# Fitting an antibody to an acidic site with exposed tyrosines

How do you bind a surface that places exposed tyrosines beside a run of aspartates? The rings offer nonpolar area to cover, while the carboxylates are costly to take out of water unless they find polar partners. An antibody Fv faces both demands at this mostly helical site on a DUF2789 domain-containing protein from Oceanospirillaceae.

Target: MLYYDTEMQQLFKQLGLNDDPDSIDDFIEQNKIYTHELHIADAPCWSKSQSDFLRESIYYDSKWSDSIDELDIILRN

Starting Fv: VH: EVQLLESGPGLVKPSQTLSLTCTVSGGSISRRYFYWSWIRQHPGKGLEWIGYISSSGSTNYNPSLKSRVAMSVDTSKNQFSLTLSSVTAADTAVYYCARQNDEYQDFAIWGQGTLVTVSS VL: DIQMTQSPSSLSASVGDRVTIACRASQSIDDKLNWYQQKPGKAPKLLIYAADRLQSGVPSRFSGSGSGTDFTLTISSVRPEDFATYFCQQGYSTPLTFGQGTKVDIK

Backbone model:
Amino acid sequence: MLYYDTEMQQLFKQLGLNDDPDSIDDFIEQNKIYTHELHIADAPCWSKSQSDFLRESIYYDSKWSDSIDELDIILRN
Amino acid sequence: EVQLLESGPGLVKPSQTLSLTCTVSGGSISRRYFYWSWIRQHPGKGLEWIGYISSSGSTNYNPSLKSRVAMSVDTSKNQFSLTLSSVTAADTAVYYCARQNDEYQDFAIWGQGTLVTVSS
Amino acid sequence: DIQMTQSPSSLSASVGDRVTIACRASQSIDDKLNWYQQKPGKAPKLLIYAADRLQSGVPSRFSGSGSGTDFTLTISSVRPEDFATYFCQQGYSTPLTFGQGTKVDIK
């Protein structure tokens, strides 16, 4: 299990997901993205509202952009 | 808020190389879903896309200019640059840098533009 | 290369008029059509992306429609600040290309 900073935990809470480190680990392991060209917001694990939030946050360079970039990297490793 | 600003000489002599730099502030040049683009506008005419560079250095140039264009990115300075070699009067234009979105290839953020005049 | 043709090249309108501007692509570009407004001495400003999606901060009197080859920008009730030049741009394939522009003047 890896350390997750406060910003990553806040992102998971914003997405309506459990934000404790073990839950974050489980989510990442169950939802890896293997298709390089797939946009993170198009991953099958998201509800429509989660997908919309991610896409708009990236597009408008919101305060969530750093955390979403980190999640994108982690999901693809 | 992300802002872009062009810098470089406003006057270039024929046959020389035009060189411009775009400085990105209020955001990171390393964002995954964006390209960093140059667009020019000739006097009294439309807009011409010159090309883009990604934060990793991958480029895509307009075929009409490809033999004369080079772009570079310096992520440590949050900057990207354009060179256009062997310029003529036909290269006189306002040059814009812009952030290009990957999904729809739209340009939501533009620099203010800089006029480059090619004249002896 | 995908050619983008706007019509009309210019038009005159009174405040309160409904203004429509057409953009035609030389081949299908799906919904990859973006609209910009440009005032003298300023950079273009994105109004609409993906044919019909309103950019944040753009007034709701602006709307876009179309898909494939035929696209329309509409200003439902033109205001004094809307007198400008408007450009369409395809985002379907490189080289990215713009329409020649439509100048909207006060009548």
């Amino acid at each position: 299990m890896l350390y997750y900073d406060t910003e990553m935990q806040q992102l998971f809470k914003q997405l309506g997901l459990n934000d404790d480190p073990d839950s974050i680990d489980d989510f990442i392991e169950q939802n890896k993205i293997y298709t390089h060209e797939l946009h993170i917001a198009d991953a099958p694990c998201w509800s429509k509202s989660q997908s919309d939030f991610l896409r708009e946050s990236i597009y408008y360079d919101s305060k969530w952009s750093d955390s979403i970039d980190e999640l994108d990297i982690i999901l693809r490793n | 808020e992300v802002q872009l600003l062009e810098s470089g000489p406003g006057l270039v002599k024929p046959s020389q190389t035009l060189s411009l730099t775009c400085t990105v502030s209020g955001g990171s040049i390393s964002r995954r879903y964006f390209y960093w683009s140059w667009i020019r506008q000739h006097p009294g005419k439309g807009l011409e896309w010159i090309g883009y560079i990604s934060s990793s250095g991958s480029t895509n140039y307009n075929p009409s200019l490809k033999s004369r264009v080079a772009m570079s990115v310096d992520t440590s300075k949050n900057q990207f640059s354009l060179t256009l070699s062997s310029v003529t009067a036909a290269d006189t234009a306002v040059y814009y840098c812009a952030r290009q979105n990957d999904e729809y290839q739209d340009f939501a953020i533009w620099g203010q533009g800089t006029l480059v005049t090619v004249s002896s | 290369d995908i050619q983008m043709t706007q019509s009309p090249s210019s038009l005159s309108a009174s405040v309160g008029d409904r203004v429509t501007i057409a953009c035609r692509a030389s081949q299908s570009i799906d919904d990859k059509l973006n609209w910009y407004q440009q005032k003298p001495g300023k950079a273009p400003k994105l109004l609409i992306y993906a044919a019909d999606r309103l950019q944040s901060g753009v007034p709701s009197r602006f709307s876009g429609s179309g898909s494939g080859t035929d696209f329309t920008l509409t200003i439902s009730s033109v205001r004094p600040e809307d007198f400008a030049t408007y450009f369409c741009q395809q985002g379907y394939s490189t080289p990215l290309t713009f329409g020649q522009g439509t100048k909207v003047d006060i009548k």

The structures, and every verdict on whether a change helps, hurts or preserves binding, come from computation rather than measurement. Each step is compared with the parent, meaning the best design so far. Residues are numbered sequentially along each chain, not by an antibody scheme.

## 1. Light-chain Q55W

Light-chain Q55W is disfavored by the calculation. Gln55 hydrogen-bonds to target Tyr59, whereas tryptophan rests against Tyr59 and Tyr60 without that bond. Light-chain Ser56 also loses its backbone hydrogen bond to target Tyr60, and heavy-chain Glu103 loses packing against target His39 and Arg55. The bulky indole may be shifting the fit, and the parent stays.

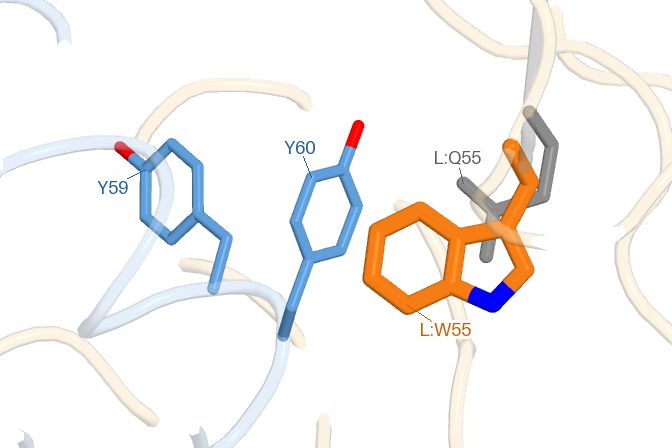
Light-chain Q55W beside target Tyr59 and Tyr60, with the old side chain gray, the new one orange and target residues blue. Dashes in these pictures mark polar contacts in a single prediction; a bond that most other predictions lack is treated as absent in the text.

## 2. Light-chain S56R

Light-chain S56R is expected to enhance affinity. Both residues lie against target Tyr60 and hydrogen-bond to it through their backbone, so the local contacts do not explain the gain. Farther away, heavy-chain Arg31 trades its salt bridge with target Asp61 for a hydrogen bond to the backbone of Ser65. Extra positive charge may suit this acidic target. Arg56 is carried forward.

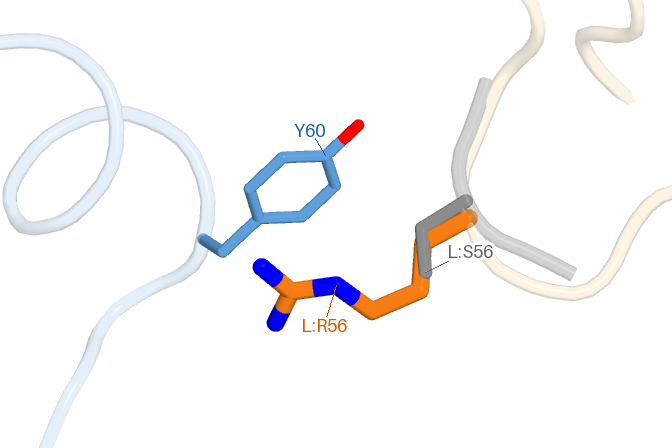
Light-chain S56R next to target Tyr60.

## 3. Light-chain Y49D

Light-chain Y49D leaves predicted binding about the same. The framework tyrosine leans on target Tyr59, which aspartate hardly reaches. Light-chain Gln55 gains packing against that ring while losing a hydrogen bond to target Tyr60, and heavy-chain Arg31 regains its bridge to target Asp61. These shifts may offset one another. The parent is retained.

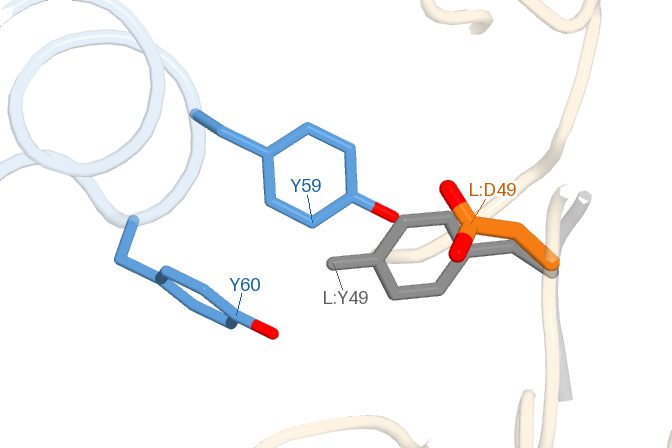
Light-chain Y49D with target Tyr59 and Tyr60.

## 4. Heavy-chain E103N/Y104W/I109L, light-chain R56K

With heavy-chain E103N/Y104W/I109L and light-chain R56K, the Fv is far less likely to bind, by the model. Asn103 gives up the glutamate's salt bridge to target Arg55 and most of its contact with His39 and Arg55, although Trp104 now touches that arginine. Leu109 makes no lasting target contact, and Lys56 preserves the interactions with target Tyr60. The lost bridge is a plausible cause, but it is not tested alone. None of the replacements is kept.

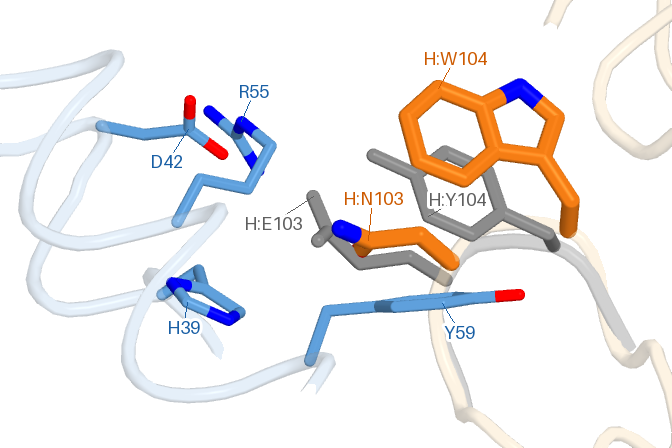
Heavy-chain E103N/Y104W with target His39, Asp42, Arg55 and Tyr59.

## 5. Heavy-chain Y33I/Y104D, light-chain Y49F/L54F

Heavy-chain Y33I/Y104D with light-chain Y49F/L54F is strongly disfavored by the calculation. The model cannot place this Fv reliably, so only the old contacts offer clues. Heavy-chain Tyr33 nestles among target His39, Ile40, Ile58 and Asp72, and hydrogen-bonds to Asp72, Arg76 and the Ile40 backbone. An isoleucine side chain cannot form such bonds, making Y33I the leading suspect, though the other replacements may contribute. The parent stands.

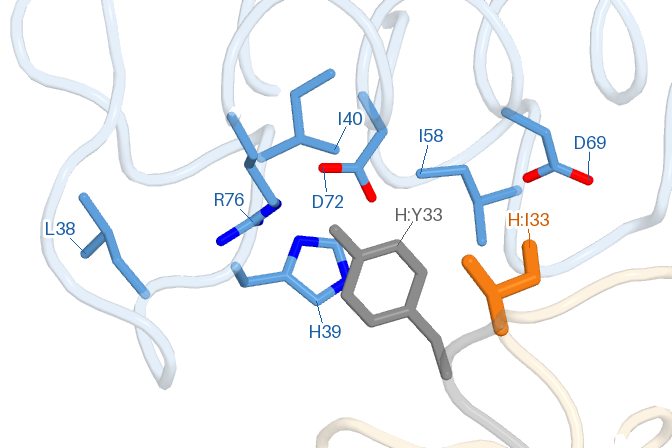
Heavy-chain Y33I among target residues including His39, Ile40, Ile58, Asp72 and Arg76.

## 6. Heavy-chain N101S

Heavy-chain N101S makes the Fv more likely to bind, by the model. Asparagine sits against target Tyr59, while serine only grazes it. Heavy-chain Arg31 recovers its bridge to target Asp61 but lets go of Ser65 and Asp66. The contacts offer no clear explanation, though a smaller residue might ease crowding in CDR-H3. Ser101 joins the parent.

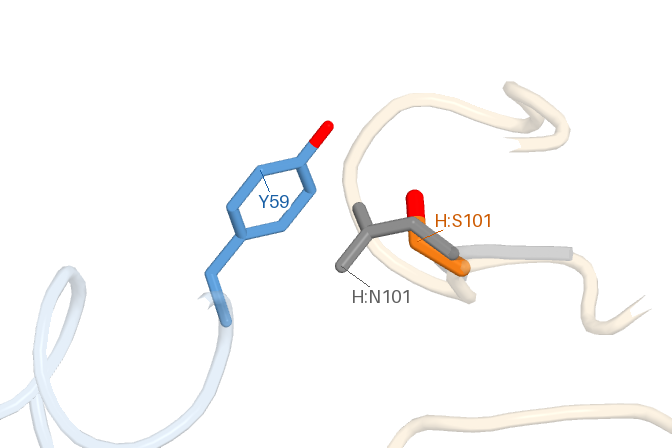
Heavy-chain N101S beside target Tyr59.

## 7. Heavy-chain S101D/E103L, light-chain Y49G/L54V

Combining heavy-chain S101D/E103L with light-chain Y49G/L54V is expected to reduce affinity. Leu103 still touches target Arg55 but cannot pair with its charge. Asp101 restores contact with target Tyr59 while bringing another carboxylate toward an acidic surface. Gly49 loses the packing against target Tyr59 and a hydrogen bond to Tyr60, and Val54 has no stable contact. Several of these changes could be costly, and all are dropped.

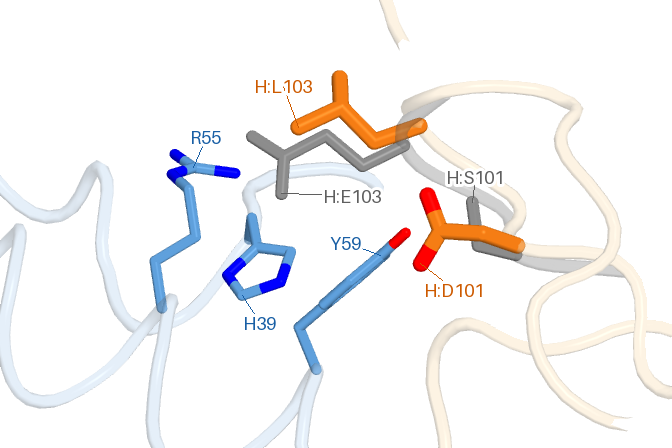
Heavy-chain S101D/E103L with target His39, Arg55 and Tyr59.

## 8. Heavy-chain R32G

Heavy-chain R32G is disfavored by the calculation. Arg32 forms a salt bridge with target Asp72 and lies against Arg76, despite their like charges. Glycine merely brushes target Ile58 and Asp69. Any relief from repulsion apparently fails to repay the missing side chain, and glycine may also loosen the loop. The parent is unchanged.

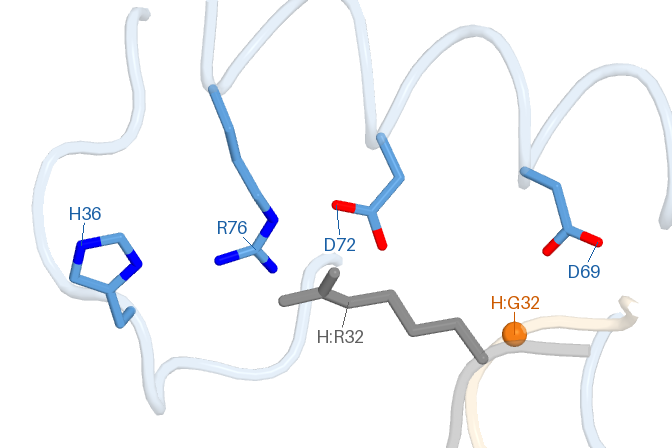
Heavy-chain R32G near target His36, Asp69, Asp72 and Arg76.

## 9. Light-chain Y49F

Light-chain Y49F is essentially neutral in the calculation. Removing the hydroxyl costs a hydrogen bond to target Tyr60, while the ring stays against Tyr59. That bond seems to add little, and the similar outcome with aspartate suggests a tolerant position. The replacement is not adopted at this step.

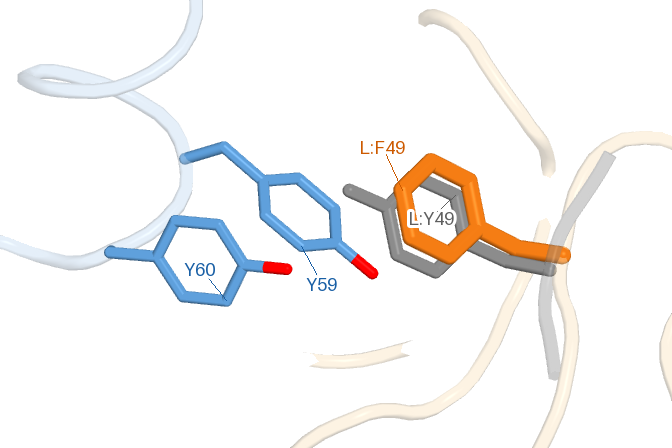
Light-chain Y49F beside target Tyr59 and Tyr60.

## 10. Heavy-chain R31G/R32W/Y33T/D106F

Heavy-chain R31G/R32W/Y33T/D106F is expected to reduce affinity sharply. No dependable bound arrangement emerges. In the parent, the two arginines bridge to target Asp61, Asp69 and Asp72, Tyr33 supplies its hydrogen-bond network, and Asp106 bonds to target Tyr59. Removing so many polar partners probably undermines recognition, although their shares cannot be separated. The set is discarded.

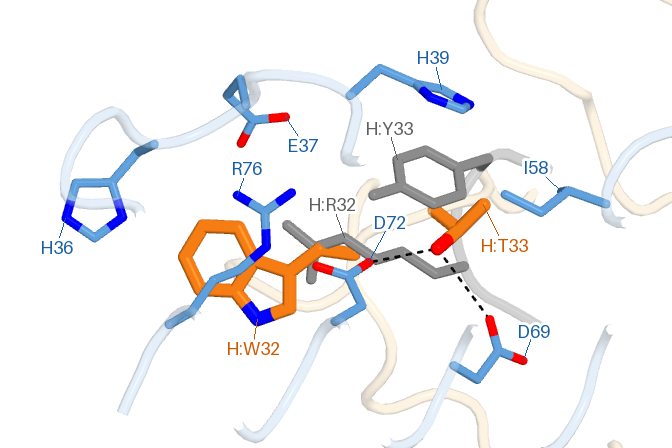
Heavy-chain R32W/Y33T among target residues including His39, Ile58, Asp69, Asp72 and Arg76.

## 11. Heavy-chain R32M/E103Q, light-chain L54K/R56H

Heavy-chain R32M/E103Q plus light-chain L54K/R56H leaves the Fv less likely to bind, by the model. Met32 exchanges the bridge to target Asp72 for packing against Asp69 and Asp72, and its backbone hydrogen-bonds to Asp69. Gln103 stays against target Arg55 without a salt bridge. The light-chain replacements leave contacts with target Tyr60 as they were. Lost charge pairing may be responsible, which would fit the earlier sets that remove heavy-chain Glu103. The parent remains.

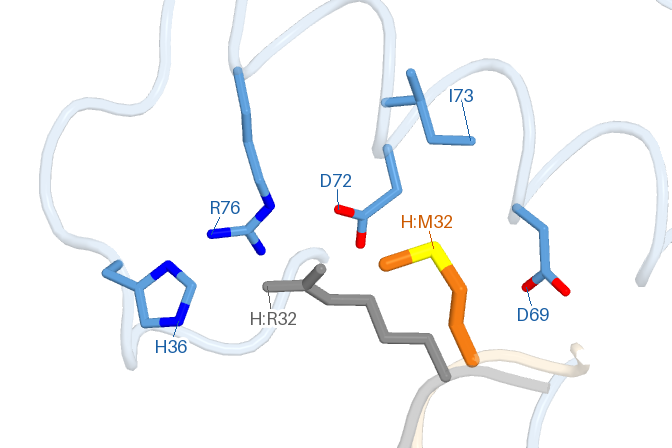
Heavy-chain R32M with target His36, Asp69, Asp72, Ile73 and Arg76.

## 12. Heavy-chain S101E

Heavy-chain S101E is expected to reduce affinity. Glutamate makes fuller contact with target Tyr59 than serine does, and heavy-chain Arg31 regains target Ser65 and Asp66, but heavy-chain Tyr33 loses packing against target Asp72. Asparagine, aspartate and glutamate at this position all press on target Tyr59, and each appears in a design that trails its serine counterpart. A small, neutral residue seems to fit best, and Ser101 stays.

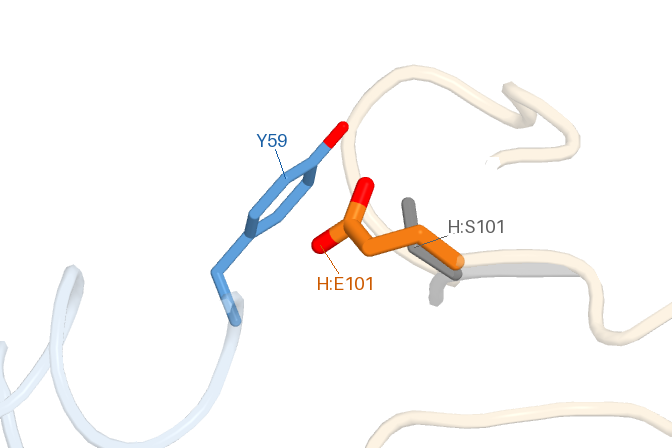
Heavy-chain S101E next to target Tyr59.

## 13. Heavy-chain R31S/R32Y, light-chain Y49F/L54E

An Fv carrying heavy-chain R31S/R32Y and light-chain Y49F/L54E is much less likely to bind, by the model. Ser31 loses the bridges to target Asp61 and Asp69, and Tyr32 touches target Asp72 without balancing its charge. Phe49 keeps its ring contact, while Glu54 hardly reaches target Tyr60. Removing two positive charges and adding a negative one probably suits this acidic site poorly. Nothing is carried forward.

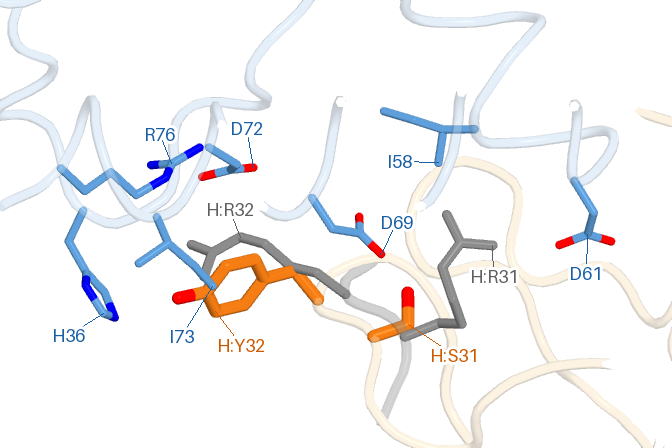
Heavy-chain R31S/R32Y near target residues including Asp61, Asp69, Asp72 and Arg76.

## 14. Heavy-chain S30R/R32L, light-chain Y49F/Q55L

Heavy-chain S30R/R32L together with light-chain Y49F/Q55L is favored by the calculation. Leu32 loses the bridge to target Asp72 but removes a like charge beside Arg76. It rests on target Asp69 and Asp72 and bonds to Asp69 through its backbone, just as methionine does in step 11. Arg30 has no persistent target contact, though it makes up the lost positive charge.

Light-chain Leu55 replaces hydrogen bonds to target Tyr59 and Tyr60 with nonpolar contact against both rings, and Phe49 stays on Tyr59. Light-chain Arg56 also gains a salt bridge to target Glu56. Better ring coverage at unchanged net charge could explain the result, but no single replacement can take the credit. All four enter the parent.

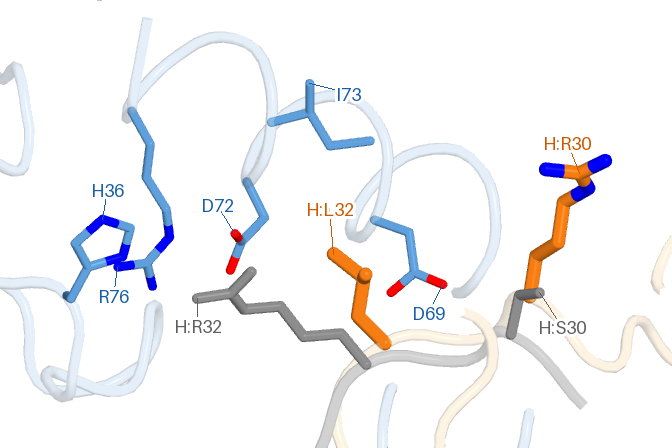
Heavy-chain S30R/R32L with target His36, Asp69, Asp72, Ile73 and Arg76.

## 15. Heavy-chain Y104G/D106G, light-chain L54M/L55R

Heavy-chain Y104G/D106G with light-chain L54M/L55R is expected to reduce affinity. Target Tyr59 loses its contacts with heavy-chain Tyr104, Asp106 and Phe34, including the hydrogen bond to Asp106. Light-chain Arg55 covers only target Tyr60, where leucine covers both rings, and Met54 remains peripheral. Uncovering Tyr59 is a likely cost, perhaps compounded by a more flexible CDR-H3. The parent is kept.

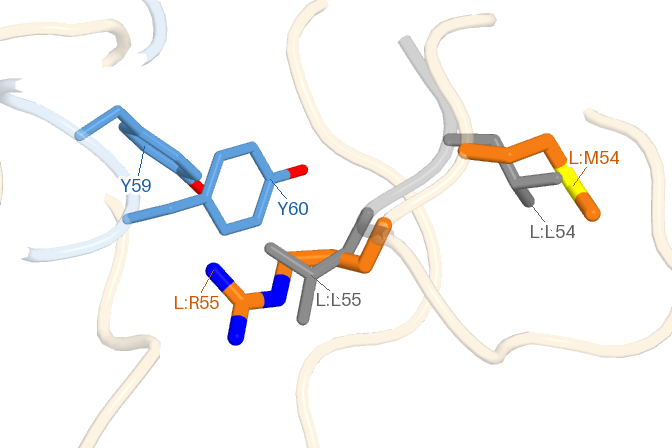
Light-chain L54M/L55R beside target Tyr59 and Tyr60.

## The resulting design

The best design comes from step 14 and is far more likely to bind than the starting Fv, by the model, with a confidently predicted interface. It carries heavy-chain S30R/R32L/N101S and light-chain Y49F/Q55L/S56R.

Final Fv: VH: EVQLLESGPGLVKPSQTLSLTCTVSGGSIRRLYFYWSWIRQHPGKGLEWIGYISSSGSTNYNPSLKSRVAMSVDTSKNQFSLTLSSVTAADTAVYYCARQSDEYQDFAIWGQGTLVTVSS VL: DIQMTQSPSSLSASVGDRVTIACRASQSIDDKLNWYQQKPGKAPKLLIFAADRLLRGVPSRFSGSGSGTDFTLTISSVRPEDFATYFCQQGYSTPLTFGQGTKVDIK

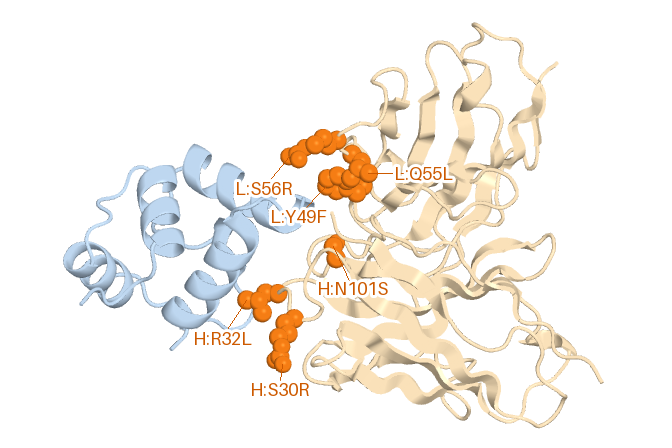
The whole final complex, with the target pale blue, the binder pale orange and side chains that differ from the start as orange spheres.

## What this target wants

The predictions favor positive residues facing the target's acids: heavy-chain Arg31 at Asp61 and Asp69, heavy-chain Arg99 at Asp61, and light-chain Arg56 at Glu56. They also favor keeping heavy-chain Glu103 opposite target Arg55, and heavy-chain Tyr33 with both its ring contacts and its hydrogen bonds. Support for Arg31, Tyr33 and Glu103 comes from contacts and grouped replacements, while Arg99 is never varied.

Around target Tyr59 and Tyr60, the favored design supplies nonpolar surface from heavy-chain Phe34 and Tyr104 and light-chain Leu55, plus a hydrogen bond from heavy-chain Asp106. Light-chain position 49 appears forgiving. Heavy-chain position 101 does best with serine among the residues tried, and heavy-chain position 32 can accept leucine, at least alongside its companion replacements.

The calculations argue against tryptophan at light-chain position 55, glycine at heavy-chain position 32 and glutamate at heavy-chain position 101. They also disfavor combinations that strip positive charge from CDR-H1 or uncover target Tyr59.